Scientist: A glutamate on the helical face of our target, the Micrococcaceae transcription factor DksA, sits amid arginine and tyrosine side chains from a nanobody.

The target is: MSDALDVGSTAATADKGMYRQLLEEKIAEARLQIDRLTADIHEATLAAHDIPADDEHDPEGSTLTLERAREVALLDGTEKSLAELLEAEDRLEKGTYGTCENCGREIPRERLEVRPEARFCVQCASARRR

The starting nanobody is: DVQLQASGGGSVQAGGSLRLSCVASQNISNAALVGWYRQVPGSQRERVALIAGESPLYAGSVEGRFTISRDNAKNSIYLQMNNLKPEDSAVYYCRALSRSDYWGQGTQVTVSS

This is the structural model for those sequences.
């Protein structure tokens, strides 16, 4: 008992439950958003087919065309976000969560509380965007 | 780790049908999302069909012609492709988003006019 569970591991162990819950909440939100977006895109597609005879679509600006394109773009972003969240959950289970994949330093707790899917510290993330 | 093996591609005349299969090396019943994507050389990969919620989603260009399904007992994902057109020619990739983002190796579909 004198080496008290390896203090460095203790901090990571104490936070693991919090990060798992946060990731699970965000995963559930992303899954719900995908479900809503897929239903909305499907309904918009059906509506376009149900009004064929009286609507000579102007190629310059159908509102339905723009709405579907926006919803498809949101779906693409949500799919990517979900993939990042699931990969973070996998890192948490494997014990590699919270280490910057570029510099090897710990990613600060406050960054992970906002962006639990983060793979890089703020400095390395900024450098990679340049 | 999960490996996805896609198969069922081939050459077919326009109007024909093909059924793509994708078999996972491990259980994927808990996957958050499964789907089929396609890519023509030089273009970005595009979503063809997706299952993530109760209703499957299809690209507008394949709506009514393609059907995605999954068989969790066989760890498999399928794409039934009917009334195929030359513009459907592409490499088709299956995807399962589970503990990680897994992709199949691709299967070629070629539709001749």
């Amino acid at each position: 008992m004198s080496d008290a569970l390896d203090v460095g591991s203790t901090a990571a162990t104490a936070d693991k439950g919090m990060y798992r819950q946060l990731l699970e909440e965000k995963i559930a939100e992303a899954r719900l958003q995908i479900d809503r977006l897929t239903a909305d895109i499907h309904e918009a597609t059906l509506a376009a087919h149900d009004i064929p005879a009286d609507d000579e679509h102007d190629p310059e600006g159908s509102t339905l065309t723009l709405e579907r394109a926006r919803e498809v773009a949101l779906l693409d972003g949500t799919e990517k976000s979900l993939a990042e969240l699931l990969e973070a959950e996998d890192r948490l289970e494997k014990g590699t969560y919270g280490t910057c994949e570029n510099c090897g330093r710990e990613i600060p707790r406050e960054r992970l509380e906002v962006r639990p899917e983060a793979r890089f510290c703020v400095q390395c993330a900024s450098a990679r965007r340049r | 780790d999960v490996q996805l093996q896609a198969s069922g591609g081939g050459s077919v005349q326009a109007g024909g049908s093909l059924r793509l299969s994708c078999v996972a090396s491990q259980n994927i019943s808990n996957a958050a999302l499964v789907g089929w994507y396609r890519q023509v050389p030089g273009s970005q990969r595009e979503r063809v069909a997706l299952i993530a919620g109760e209703s499957p989603l299809y690209a507008g260009s394949v709506e009514g012609r393609f059907t995605i399904s999954r068989d969790n007992a066989k760890n498999s994902i399928y794409l039934q492709m009917n009334n195929l057109k030359p513009e459907d020619s592409a490499v088709y990739y299956c995807r399962a988003l589970s503990r990680s983002d897994y992709w199949g190796q691709g299967t070629q579909v070629t539709v001749s006019s």

Colleague: That is target Glu79, numbering each chain sequentially. It forms salt bridges with nanobody Arg47 and Arg95 and a hydrogen bond with nanobody Tyr37. All structures and binding effects here are computed, not measured.

Scientist: Every replacement is in the nanobody. Take glycine in place of Ser100, which grazes target Glu87, and asparagine in place of Asp101, which lies against target Ala83 near Glu87. Is this CDR3 mutant expected to enhance or reduce affinity?

Colleague: To enhance it, so it becomes the working design, the baseline for comparison. Asn101 hydrogen-bonds to target Glu87, while Gly100 brushes target Leu86. Removing repulsion between like charges probably helps, though the replacements can't be credited separately.

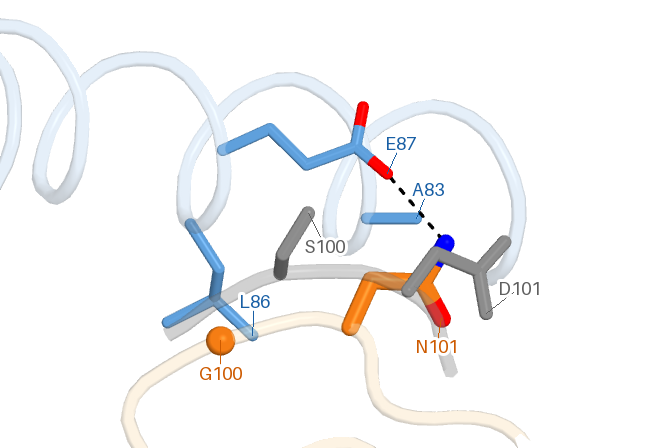
Asn101 and Gly100 appear beside target Ala83, Leu86 and Glu87, with old side chains gray, new ones orange and target residues blue. Dashes in these pictures mark polar contacts in a single prediction; the description keeps to bonds found in a majority of the models.

Scientist: In CDR1, what does glycine in place of Asn30, with glutamate in place of Ala32, do to binding? Both originals contact target Arg31, Asn30 through a backbone hydrogen bond.

Colleague: It impairs predicted binding. Glu32 gains a salt bridge to target Arg31, but Gly30 loses contact, and CDR2 gives up packing on target Thr38 and His42. Those losses may outweigh the bridge.

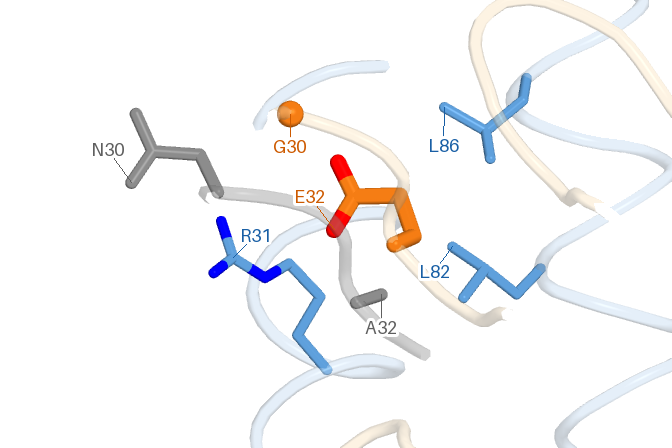
Glu32 and Gly30 are shown with target Arg31, Leu82 and Leu86.

Scientist: Consider alanine in place of Ser55, which rests on target Thr38, and lysine in place of Leu97, which covers target Leu82, Ala83 and Leu86. Does the mutant gain or lose affinity?

Colleague: It is predicted to lose heavily, and no reliable complex emerges. A charge on that hydrophobic patch is a plausible cause, but Ala55 may contribute.

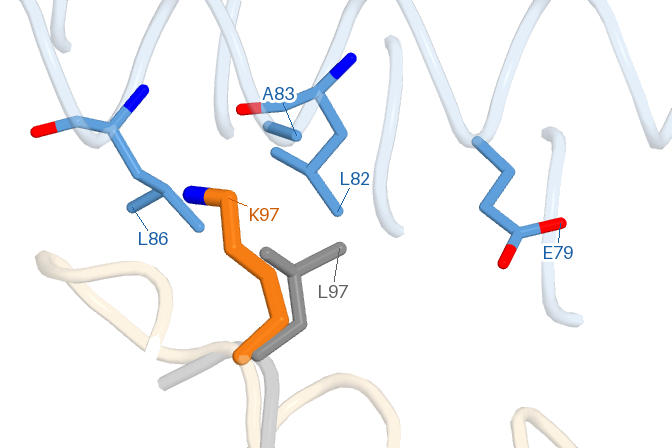
Lys97 is laid onto the working design's pose near target Leu82, Ala83 and Leu86.

Scientist: In CDR2, Leu50 skims target Thr38 and Glu79, and Ser55 meets Thr38. Which way does binding move with tyrosine in place of Leu50 and histidine in place of Ser55?

Colleague: Downward, in the prediction. Tyr50 reaches target Leu75 and His55 target Ala39, but neighbors lose their hold on target Thr38 and His42. The rings may displace the loop.

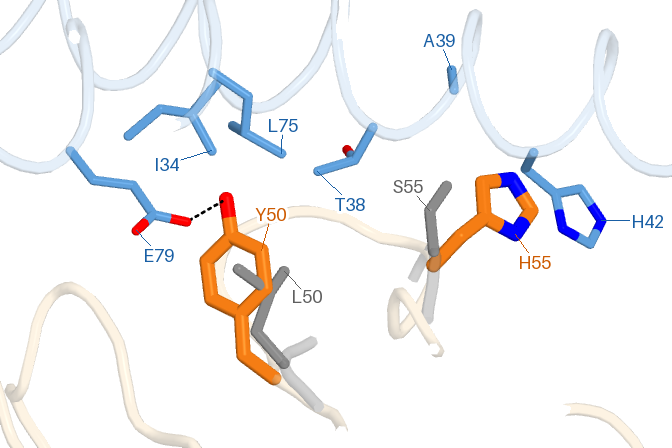
His55 and Tyr50 are drawn with target Thr38, Ala39, His42 and Leu75.

Scientist: Should we avoid serine in place of Pro56, which leans on target His42, together with glycine in place of Ser98, which grazes target Leu86?

Colleague: No, predicted binding improves, and the working design adopts both. Each new residue touches the target only lightly, but nanobody Leu57 now packs against target His42. Extra flexibility may let the loops settle.

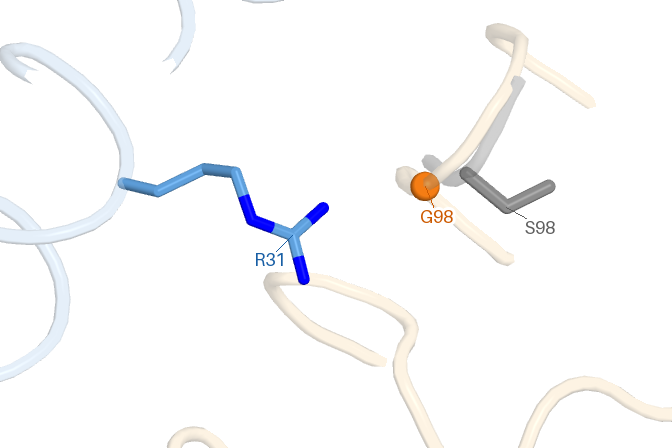
Gly98 is shown near target Arg31.

Scientist: How does predicted affinity change with glutamine in place of Asn30 and arginine in place of Leu57? Asn30's backbone bonds to target Arg31, and Leu57 lies on target Thr38, Ile41 and His42.

Colleague: It falls sharply, leaving no trustworthy binding pose. Arginine probably suits Leu57's partly hydrophobic seat poorly, though Gln30 could share the blame.

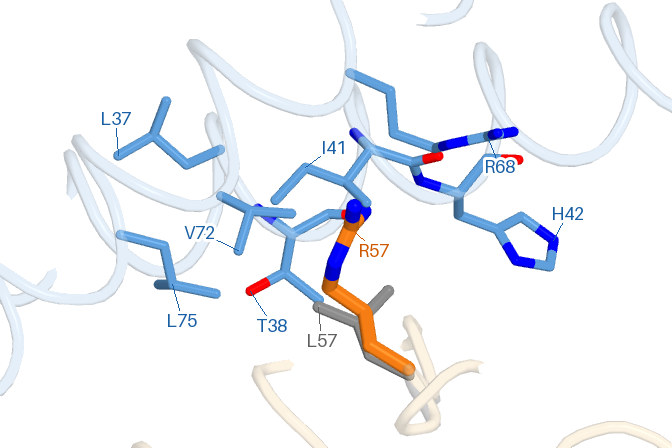
Arg57 is laid onto the working design's pose beside target Thr38, Ile41 and His42.

Scientist: Ala32 rests on target Arg31, and Gly53 brushes target Asp35. Would aspartate in place of Ala32, with histidine in place of Gly53, be expected to enhance or reduce affinity?

Colleague: To reduce it. His53 hydrogen-bonds to target Asp35, but Asp32 hardly reaches target Arg31, and nanobody Leu57 leaves target His42. Neither acid at position 32 has paid off, although each came with another replacement.

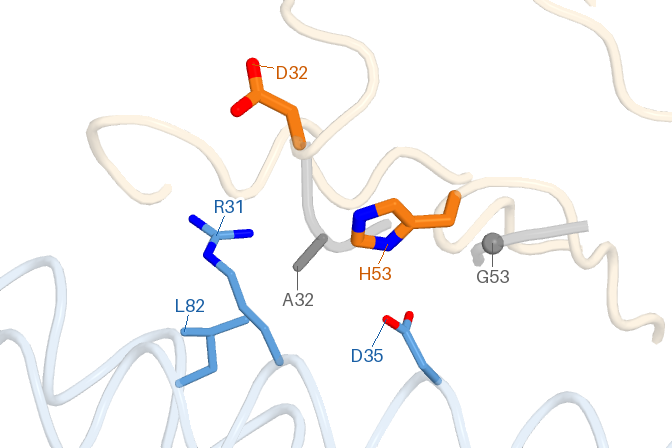
Asp32 and His53 appear with target Arg31, Asp35 and Leu82.

Scientist: What about tyrosine in place of Leu50, now paired with serine in place of Ala52? Leu50 skims target Thr38, Leu75 and Glu79, while Ala52 sits against Thr38.

Colleague: Predicted binding is badly impaired. Tyr50 hydrogen-bonds to target Thr38 and Ser52 to target Asp35, yet nanobody Leu33 leaves target Ile34 and nanobody Leu57 leaves target His42. The new bonds apparently don't repay the lost packing.

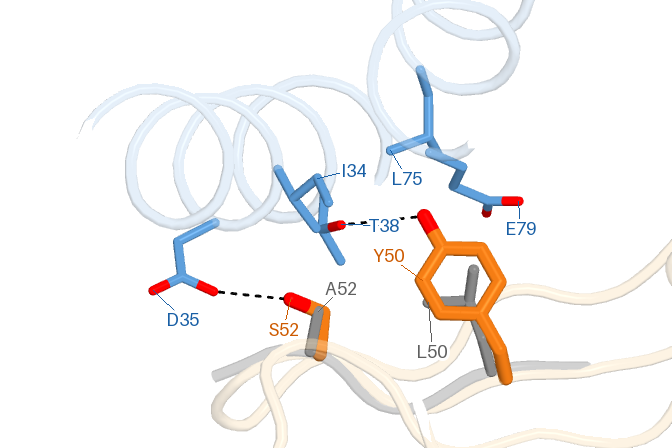
Ser52 and Tyr50 are drawn with target Ile34, Asp35, Thr38 and Leu75.

Scientist: Is affinity gained or lost with valine in place of Tyr58, which has no steady target contact, and aspartate in place of Gly98, which grazes target Arg31 and Leu86?

Colleague: A gain is predicted, and both join the working design. Asp98 bonds to target Arg31 through its backbone, and nanobody Gly53 does likewise with target Asp35, though some CDR1 contacts go. Val58 stays clear of the target, so any effect it has is probably indirect.

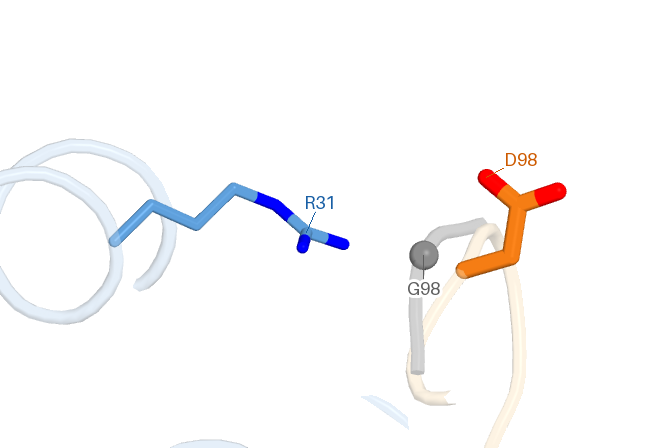
Asp98 is shown beside target Arg31.

Scientist: Leu33 packs against target Ile34, and Ala52 against target Thr38. Which direction does binding take with isoleucine in place of Leu33 and valine in place of Ala52?

Colleague: It is predicted to deteriorate. Ile33 keeps its contact and Val52 spreads onto target Ile34 and Asp35, but nanobody Gly53 loses its bond to Asp35. The branched side chains may push CDR2 aside.

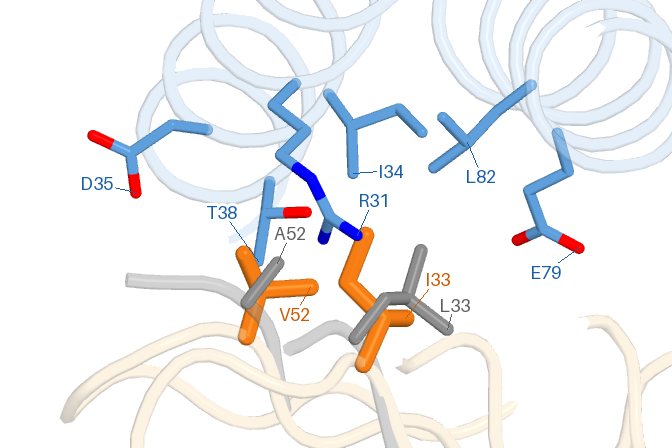
Val52 and Ile33 appear with target Ile34, Asp35 and Thr38.

Scientist: Should tyrosine in place of Leu33, with histidine in place of Leu97, be avoided? Leu33 touches target Ile34, while Leu97 covers target Leu82, Ala83 and Leu86 and bonds through its backbone to target Arg31.

Colleague: Yes, predicted binding drops steeply. Tyr33 hydrogen-bonds to target Asp35 and the backbone of target Arg31, but His97 retains only target Leu82. As with lysine, a polar residue seems a poor cover for this patch.

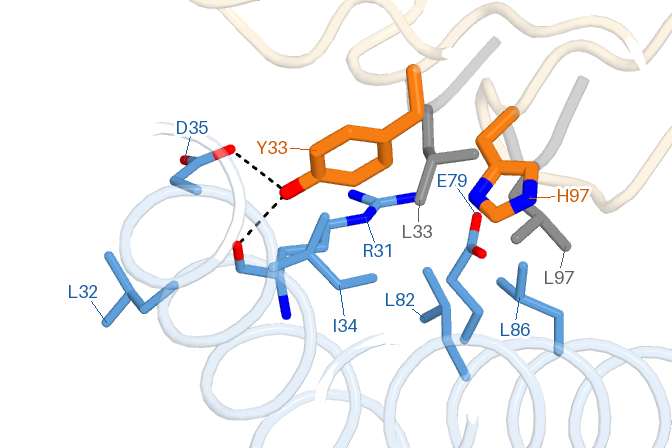
His97 and Tyr33 are shown with target Arg31, Asp35, Leu82 and Leu86.

Scientist: Ser55 now lies on target Thr38 and Ala39, and Gly100 brushes target Leu86. How does predicted affinity respond to glycine in place of Ser55 and alanine in place of Gly100?

Colleague: It falls. Ala100 makes the same slight contact, whereas Gly55 merely grazes target Thr38. Losing serine's packing is the likelier cause.

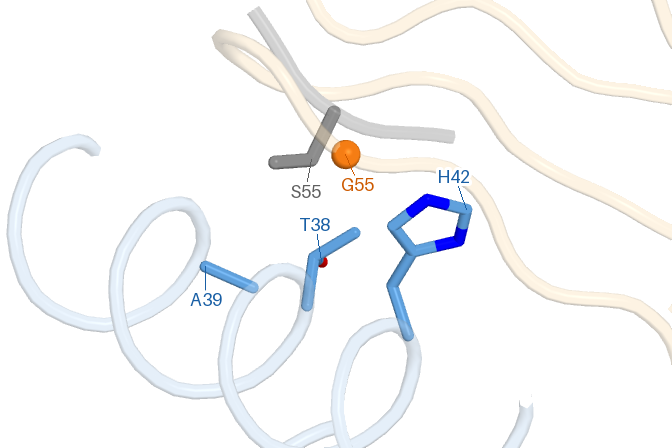
Gly55 is drawn near target Thr38, Ala39 and His42.

Scientist: Now pair glycine in place of Ser55 with phenylalanine in place of Leu50, which packs on target Leu75. Is that expected to enhance or reduce affinity?

Colleague: To reduce it. Phe50 adds target Thr38, but Gly55 scarcely touches it, nanobody Ala52 leaves it, and nanobody Gly53's bond to target Asp35 breaks. Like tyrosine, phenylalanine may crowd its neighbors.

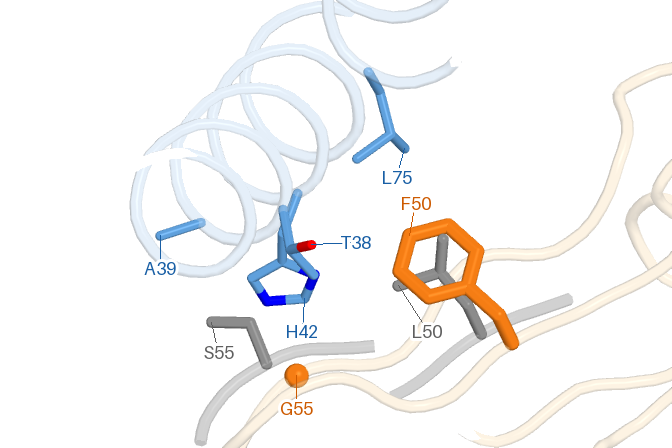
Phe50 and Gly55 appear with target Thr38, Ala39 and Leu75.

Scientist: Nanobody Ala31 and Asp98 both make backbone hydrogen bonds to target Arg31. What do valine in place of Ala31 and glutamate in place of Asp98 do to binding?

Colleague: They greatly impair it in the model. Both bonds vanish, as does nanobody Leu97's, although nanobody Asn30 regains one. The larger side chains may disturb the backbone arrangement around that arginine.

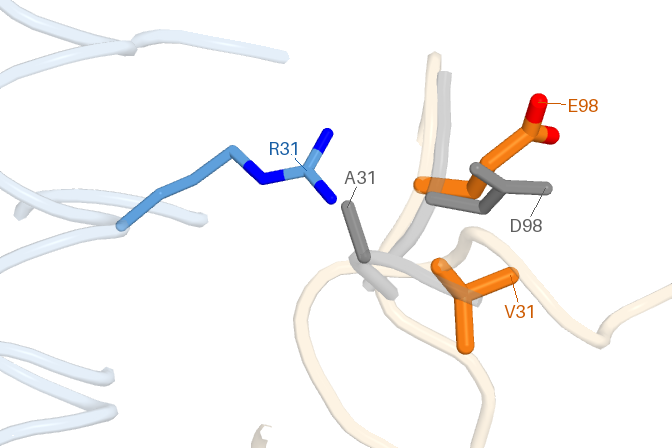
Glu98 and Val31 are shown around target Arg31.

Scientist: Take isoleucine in place of Ser55, on target Thr38 and Ala39, and leucine in place of Asn101, which touches target Ala83 and bonds to target Glu87. Does this mutant gain or lose affinity?

Colleague: A large loss is predicted. Ile55 extends to target His42, but Leu101 cannot hydrogen-bond to target Glu87, and the backbone bonds of nanobody Gly53 and Leu97 disappear. Lost polar pairing probably outweighs the added packing.

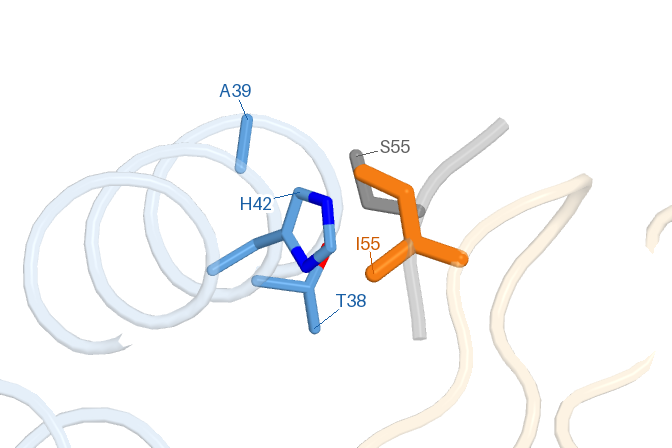
Ile55 is drawn with target Thr38, Ala39 and His42.

Scientist: Which design comes out best, then?

Colleague: The working design, carrying Ser56, Val58, Asp98, Gly100 and Asn101. It has a confidently modelled interface and is predicted to bind far better than the start.

Its sequence is: DVQLQASGGGSVQAGGSLRLSCVASQNISNAALVGWYRQVPGSQRERVALIAGESSLVAGSVEGRFTISRDNAKNSIYLQMNNLKPEDSAVYYCRALDRGNYWGQGTQVTVSS

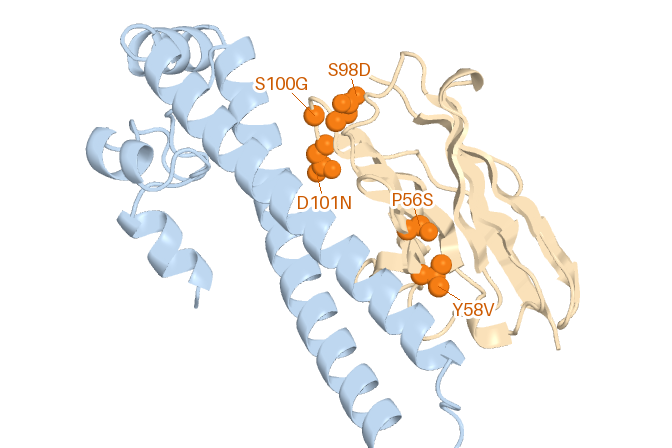
The whole final complex shows the target in pale blue, the nanobody in pale orange and side chains that differ from the start as orange spheres.

Scientist: What does this target want from a binder?

Colleague: The predictions favor keeping nanobody Arg47, Arg95 and Tyr37 around target Glu79, though these were never varied, and a neutral hydrogen-bonding residue at 101 facing target Glu87. They favor leucines for packing: nanobody Leu97 on target Leu82, Ala83 and Leu86, Leu57 on target Thr38 and Ile41, Leu33 on target Ile34, and Leu50 on target Leu75. Small nanobody residues, Ala52, Gly53 and Ser55, suit the stretch from target Asp35 to Ala39, while the backbones of nanobody Ala31, Leu97 and Asp98 hold target Arg31.

They disfavor charged or polar residues at nanobody positions 57 and 97, rings at 50, acids at 32, and either shrinking or enlarging Ser55. Since the replacements all came in pairs, these preferences remain inferences.